Student: What is the target?

Tutor: It is a transposase IS200-like domain-containing protein from Bacteroidota, possibly just one domain of it. The site combines helices and loops.

Student: Here is the target sequence: MSEKYKTHSDGLYFVTFSVIGWLDVFTRRVYQEILIDSINYCKQNKQLKIFCYCIMPSHVHFISYSENGSLSNVLRDLKAHTAKQLIKAIEENPQESKKELFLKLFKHFGSISPQKQQMQFWKHDNHPFFLYSNEMIAQKIDYIHNNPVEAGFVNFAHEWRLSSTNEDSPIKLDEL

And the starting 64-residue minibinder: MTEEQEEKILFIIVFAEVLASFLKQLERAKKRAGGKPVPPEVAEDLSEKISDTISEIQKLIKAL

A model of the two together, with the target as the first chain:
């Protein structure tokens, strides 16, 4: 699957990163902060633009901009970097009670992956989805923000700290 | 039982818990809909997650 097919059109894209096996890794702050810091690094240094986002326990949704296919390379680098850092953090966290389980599952999925990896953290089959109308953009913003409500974690979208609807969101949104 | 079989059983238990979580989400979505259809994007998302999780469980059972 070629990355150039994912972001050829200039404009906004809906992006999903999902942990293999839908494992709830991002319930712990230390793992959340690795993801947040990496996204903020890419915003500052790799021209990543975030217009909407939500970090769920097992997956991340966001809306980003692509110009001349630029987003595909940034997303690939972000996934590769965060996978490496998150696996390392899990290996090194003495308080992670699910360490052995997580590492076994990452190794299992890595071994059966078409790419043949030692360990796999992110699912490979999520592709950026081009948002070519204002209606699609509005639908995806609503979907992203309501994800924690649909999952039953909060009653209102703005209550979820790791969301662009939260006043104290750790990721600052960009302007077009 | 071998260590390999024990590991596969552990994975099956994990995915059964994941499946239960998605089924509870579907139940909540149906309650919110109040007799109306679940919104299509929610239904499609949960159907894919449920199907993928069942597929993983089936692969592991066959490998026992």
């Amino acid at each position: 699957m070629s990355e150039k097919y994912k972001t050829h059109s200039d404009g906004l894209y809906f992006v999903t990163f999902s942990v293999i096996g839908w494992l709830d890794v991002f319930t712990r702050r230390v793992y959340q902060e690795i993801l947040i810091d990496s996204i903020n690094y890419c915003k500052q240094n790799k021209q990543l633009k975030i217009f909407c986002y939500c970090i769920m326990p097992s997956h991340v949704h966001f809306i980003s901009y692509s110009e001349n296919g630029s987003l595909s390379n940034v997303l690939r680098d972000l996934k590769a970097h965060t996978a490496k850092q998150l696996i390392k953090a899990i290996e090194e966290n003495p308080q992670e009670s699910k360490k052995e389980l997580f590492l076994k599952l990452f190794k299992h999925f890595g071994s059966i992956s078409p790419q043949k990896q030692q360990m796999q953290f992110w699912k490979h089959d999520n592709h950026p989805f081009f948002l070519y109308s204002n209606e699609m953009i509005a639908q995806k913003i609503d979907y992203i923000h309501n994800n924690p409500v649909e999952a039953g974690f909060v009653n209102f979208a703005h209550e979820w700290r790791l969301s662009s609807t939260n006043e104290d969101s750790p990721i600052k949104l960009d302007e077009l | 039982m071998t260590e390999e079989q024990e590991e596969k059983i552990l994975f099956i238990i994990v995915f059964a818990e994941v499946l239960a979580s998605f089924l509870k989400q579907l139940e909540r979505a149906k309650k919110r809909a109040g007799g109306k259809p679940v919104p299509p994007e929610v239904a499609e998302d949960l159907s894919e997650k449920i199907s993928d999780t069942i597929s993983e469980i089936q692969k592991l059972i066959k490998a026992l």

Where do they meet?

Tutor: The binder's two helices face the target's loop around W22, its helical stretch from E100 to F109, and the region from Y143 to G152. All structures and binding effects here are computed, not measured.

Student: The first round mutates the binder's second helix: D to V at position 45 and K to R at position 49. What happens?

Tutor: D45 hydrogen-bonds to target Y143, and K49 rests against target W22. The pair is predicted to leave binding about the same, so the starting design stays. V45 only grazes Y143, while R49 keeps W22 and adds a hydrogen bond to target H59. Loss and gain may cancel.

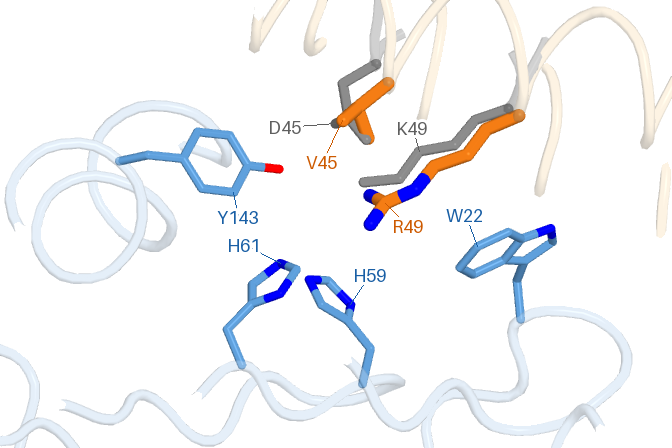
K to R at 49 and D to V at 45 near target W22, H59, H61 and Y143, with old side chains gray, new ones orange and target residues blue. Only one of the repeated predictions is pictured each time, with dashes for its possible hydrogen bonds; the text goes by what most predictions agree on, which may be fewer bonds.

Student: What about F to M at position 11?

Tutor: F11, in the first helix, lies against target K104, L105 and H108. This mutation is predicted to diminish binding sharply and is dropped. No reliable bound arrangement emerges. Flexible methionine probably cannot replace the broad, rigid face of the ring.

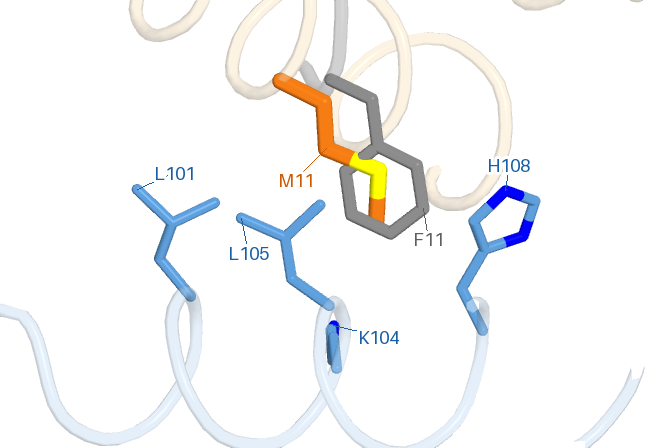
F to M at 11, with target L101, K104, L105 and H108.

Student: And F to L at position 11, with D to E at position 45?

Tutor: These replace the same ring and the partner of target Y143. Together they are predicted to diminish binding, so neither stays. E45 hydrogen-bonds to target H59 and Y143, but L11 reaches L105 and H108 without K104, and binder F15 loses target G21. Leucine may underfill the space, though its effect is not isolated.

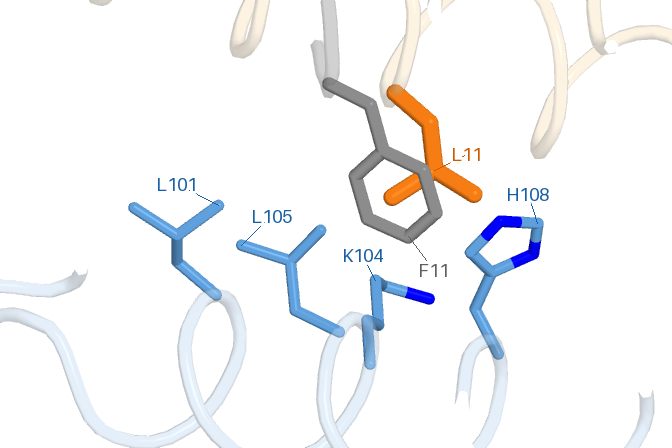
F to L at 11, with target L101, K104, L105 and H108.

Student: Next comes F to V at position 11, with K to L at position 49.

Tutor: That exchanges the ring on the target helix and the lysine on target W22. The pair is predicted to diminish binding greatly and is discarded. The model finds no dependable placement. Position 49 may contribute, but all these F11 replacements fit a need for an aromatic ring.

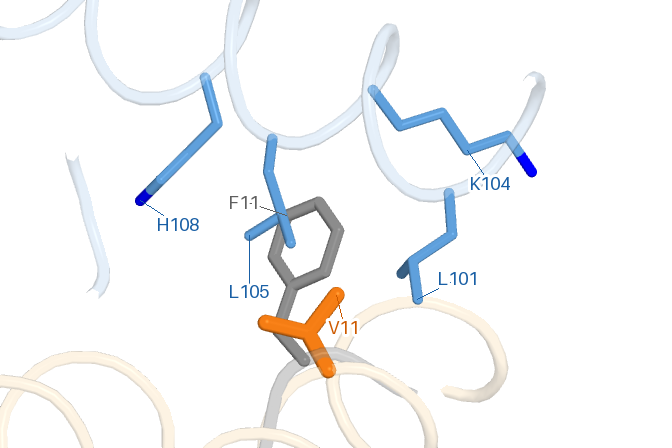
F to V at 11, laid onto the earlier design's pose, with target L101, K104, L105 and H108.

Student: How do R to N at position 28 and A to V at position 29 fare?

Tutor: Late in the first helix, R28 hydrogen-bonds to the target's A151 backbone and touches G152, while A29 brushes E150. Predicted binding hardly moves, and neither is kept. N28 bonds to the E150 backbone instead, and V29 leans on E150, perhaps an even trade.

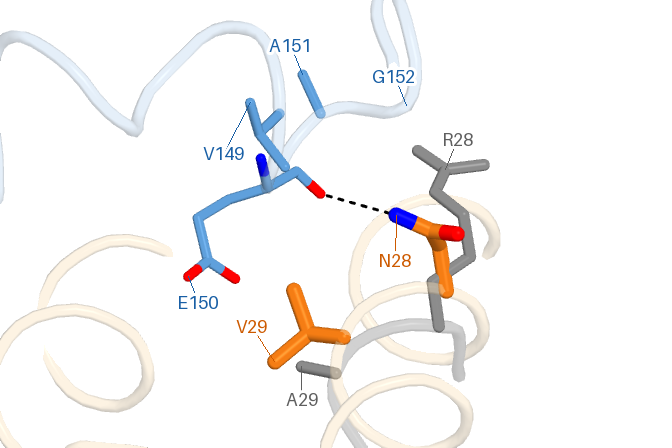
R to N at 28 and A to V at 29, with target V149, E150, A151 and G152.

Student: What of R to N at position 32?

Tutor: R32 forms a salt bridge with target E150. Binding is predicted to hold steady, and arginine stays. N32 makes no lasting target contact, so the bridge probably contributes little, as is common for charge pairs exposed to water.

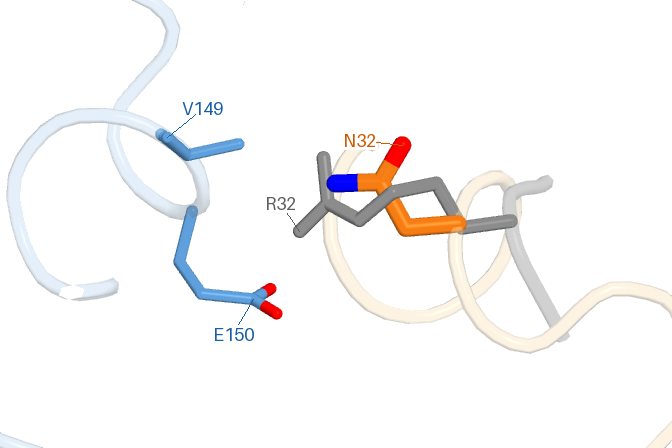
R to N at 32, with target V149 and E150.

Student: Now E to D at position 41 and K to Q at position 49?

Tutor: In the second helix, E41 has no regular target partner, and K49 lies on target W22. This pair is predicted to boost binding greatly, giving a new best design so far. D41 settles against target Y143, Q49 hydrogen-bonds to W22, and binder F15, D52 and T53 also meet W22, although R28 loses target G152. A snugger fit around the tryptophan may explain it, but neither mutation can take sole credit.

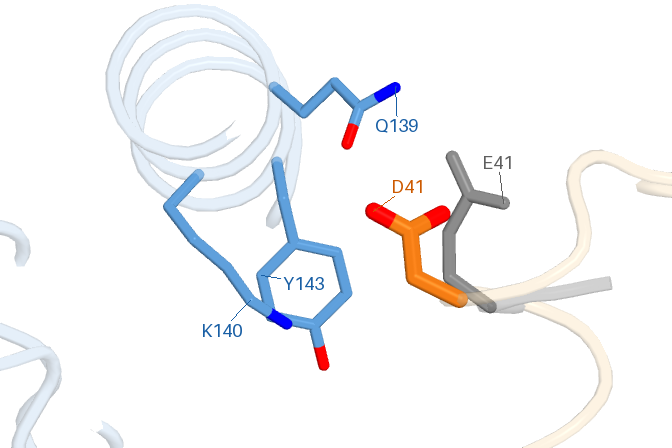
E to D at 41, with target Q139, K140 and Y143.

Student: Building on that, what about K to L at position 8 and F to H at position 22?

Tutor: K8 has no stable target contact, while binder F22 touches target W22. The combination is predicted to diminish binding and is set aside. L8 finds no partner and H22 still meets W22, but binder F15 and V18 lose it, and Q49 only rests there without its hydrogen bond. That loosening may outweigh a new salt bridge from binder D52 to target K123.

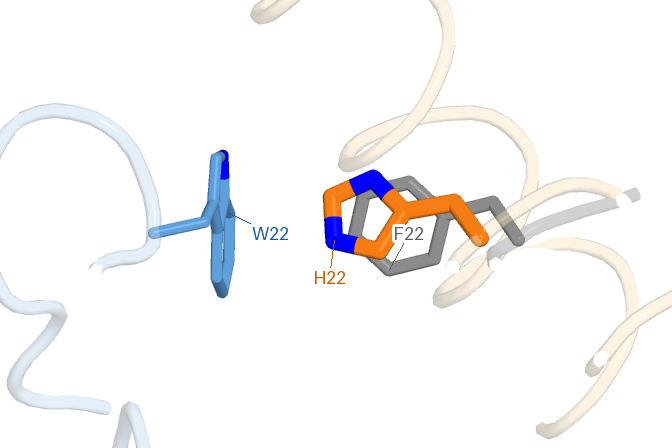
F to H at binder position 22, with target W22.

Student: And E to I at position 56, with K to A at position 62?

Tutor: Toward the end of the second helix, E56 touches target W22 and F109, and K62 has no steady partner. The prediction is for similar binding, so neither is adopted. I56 keeps only F109, and A62 stays unengaged. Binder F15 and V18 lose W22, perhaps offset by hydrogen bonds from binder D52 to W22 and E48 to target H127.

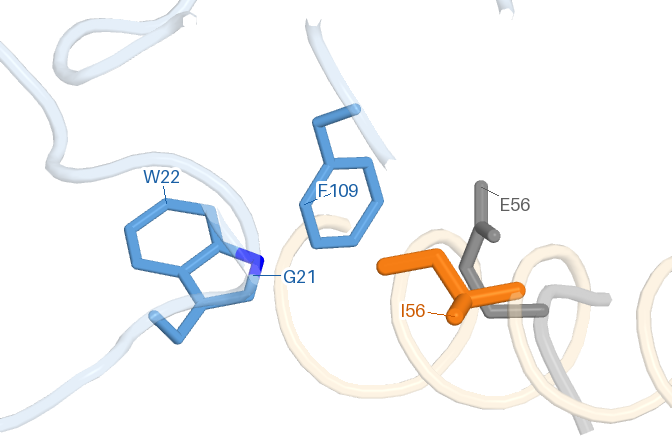
E to I at 56, with target G21, W22 and F109.

Student: What follows from E to K at position 4 and Q to N at position 25?

Tutor: E4 makes no consistent target contact, and Q25 sits against target A151. These mutations are predicted to diminish binding severely and are left behind. K4 has no partner either, and the shorter N25 only skims target E150 and A151. Binder F15 and D52 lose W22, and Q49 loses its hydrogen bond. Lost reach or the charge reversal could be responsible.

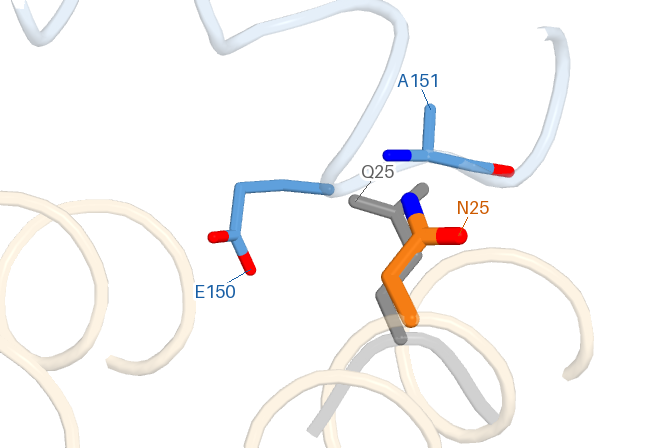
Q to N at 25, with target E150 and A151.

Student: How about E to I at position 7 and D to S at position 52?

Tutor: E7 lies along target K104, and D52 against target W22. The pair is predicted to diminish binding by a wide margin, so both acids stay. I7 scarcely reaches K104. S52 still touches W22, but binder F15 loses W22 and L105, and Q49's hydrogen bond disappears. Removing negative charge near a lysine-rich surface may also matter.

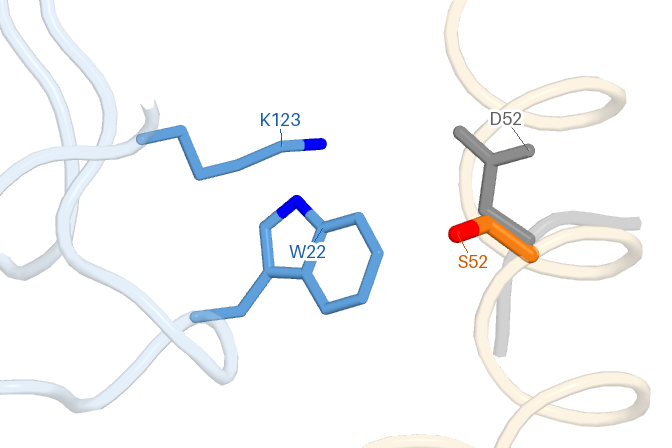
D to S at 52, with target W22 and K123.

Student: What if K to L at position 8 comes with V to L at position 18?

Tutor: K8 lacks a target partner, and V18 nestles against target W22. This too is predicted to diminish binding and is not retained. L8 remains unengaged, and L18 only grazes target G21 and W22. Despite new salt bridges to target K104 and K123, binder F15 and D52 lose W22, and Q49 its bond. Leucine may fit poorly at 18, though the mutation at 8 is shared with an earlier setback.

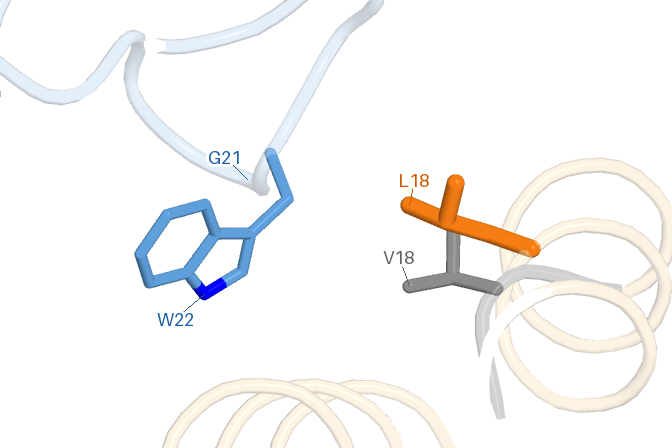
V to L at 18, with target G21 and W22.

Student: And E to I at position 56 alone?

Tutor: Again the glutamate starts against target W22 and F109. Binding is predicted to be essentially unchanged, and E56 remains. I56 holds just F109. Binder F15 and V18 lose W22, while binder D41 and E48 hydrogen-bond to target Q139 and H127. The charge at 56 seems dispensable.

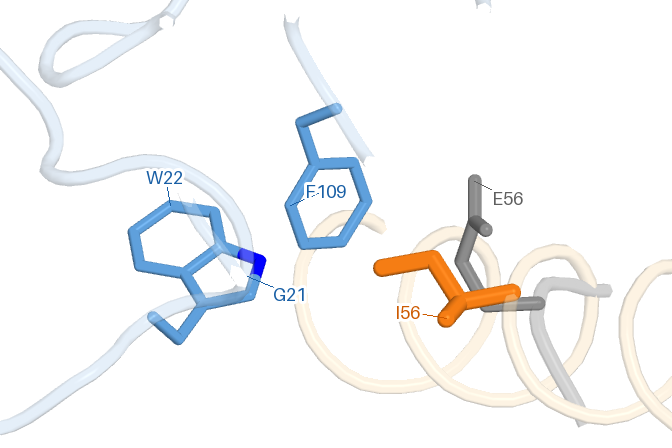
E to I at 56, with target G21, W22 and F109.

Student: What does K to A at position 30 do?

Tutor: K30, in the first helix, has no sustained target contact. The mutation is predicted to diminish binding, so lysine stays. A30 has none either. Binder V42 loses target E150 and D52 gains a salt bridge to target K123, but these shifts offer no clear explanation.

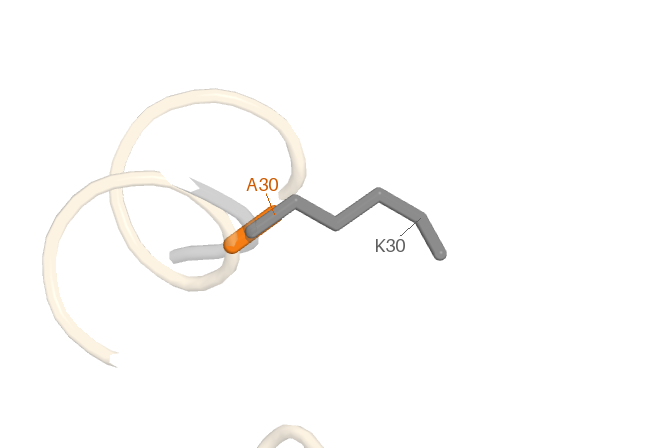
K to A at 30, with no target residue close enough to be drawn.

Student: What about V to W at position 14?

Tutor: V14, midway along the first helix, touches target L101. The mutation is predicted to boost binding, and this becomes the best design so far. W14 keeps L101, spreads across target W22, L23 and D24, and hydrogen-bonds to the G21 backbone. Its large ring, with an NH donor, probably fills room that valine leaves empty. The gain comes even though binder D41 and V42 lose target Y143.

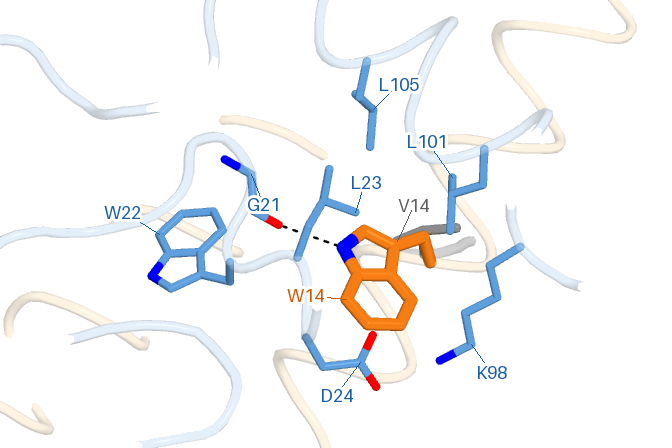
V to W at 14, with target G21, W22, L23, D24, K98, L101 and L105.

Student: On that design, how does F to H at position 22 do alone?

Tutor: Binder F22 still rests on target W22. Little change in binding is predicted, and phenylalanine stays. H22 keeps the contact, and binder Q49 regains its hydrogen bond to W22. Either ring seems to serve. That casts suspicion on leucine at 8 in the earlier pairing, although the surrounding design now differs.

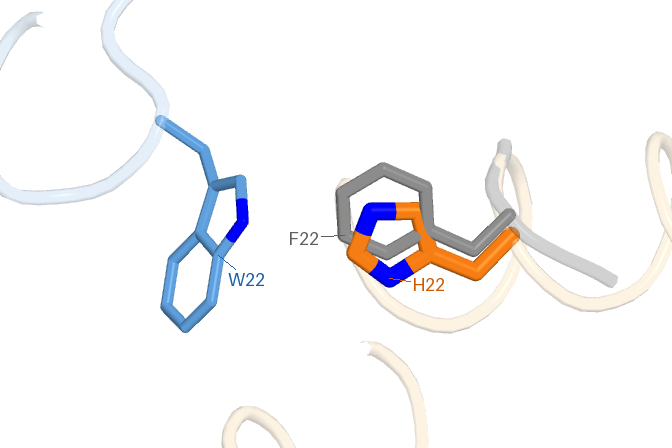
F to H at binder position 22, with target W22.

Student: And K to R at position 24?

Tutor: K24, in the first helix, has no persistent target contact. Predicted binding stays level, so the swap is not taken up. R24 has none either, and preserving the charge probably leaves little to change.

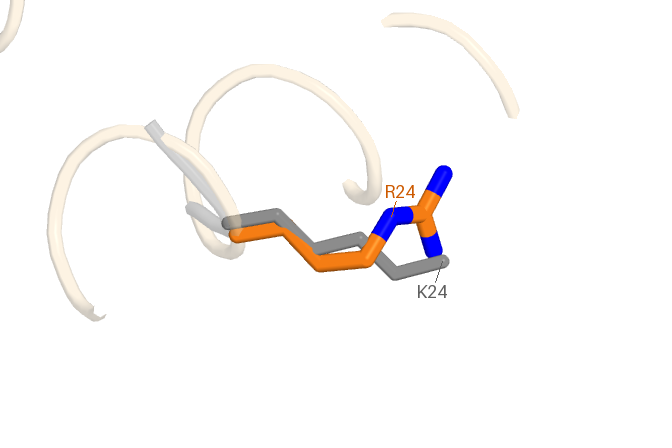
K to R at 24, with no target residue close enough to be drawn.

Student: What about K to G at position 36?

Tutor: K36 sits in the loop between the binder's helices, without a steady target partner. The mutation is predicted to make little difference to binding and is not kept. G36 is likewise unengaged, while binder W14 trades target W22 for L105. Loops often tolerate glycine.

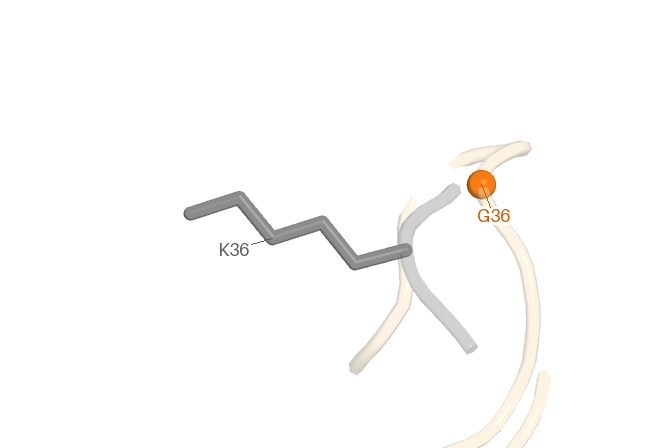
K to G at 36, with no target residue close enough to be drawn.

Student: Which design is best overall?

Tutor: The one carrying V to W at position 14, E to D at position 41 and K to Q at position 49. Together they are predicted to boost binding greatly over the start, with a confidently modelled interface.

Its sequence is: MTEEQEEKILFIIWFAEVLASFLKQLERAKKRAGGKPVPPDVAEDLSEQISDTISEIQKLIKAL

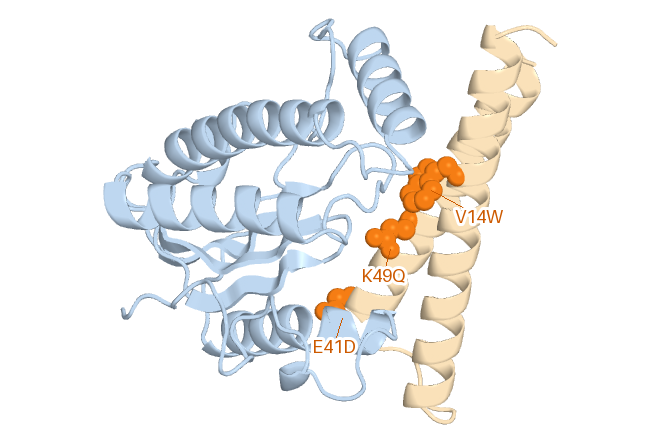
The whole final complex, with the target pale blue, the binder pale orange and side chains that differ from the start as orange spheres.

Student: So what does this target want from a binder?

Tutor: The predictions favor an aromatic core on the first helix: F11 against target K104, L105 and H108, W14 spanning target L101 and the G21 to D24 loop, and F15 against target G21, W22, L105 and F109. They also favor surrounding target W22 with binder V18, a ring at 22, and D52 and T53. Short, acidic D41 and neutral, polar Q49 are favored as a pair, though neither holds a steady target contact in the final model.

Binder positions 28, 32 and 56 appear more forgiving. The predictions argue against methionine, leucine or valine at 11, and against alanine at 30. Binder E4, E7, K8, V18, Q25 and D52 are also safer left alone, though that evidence comes only from paired mutations.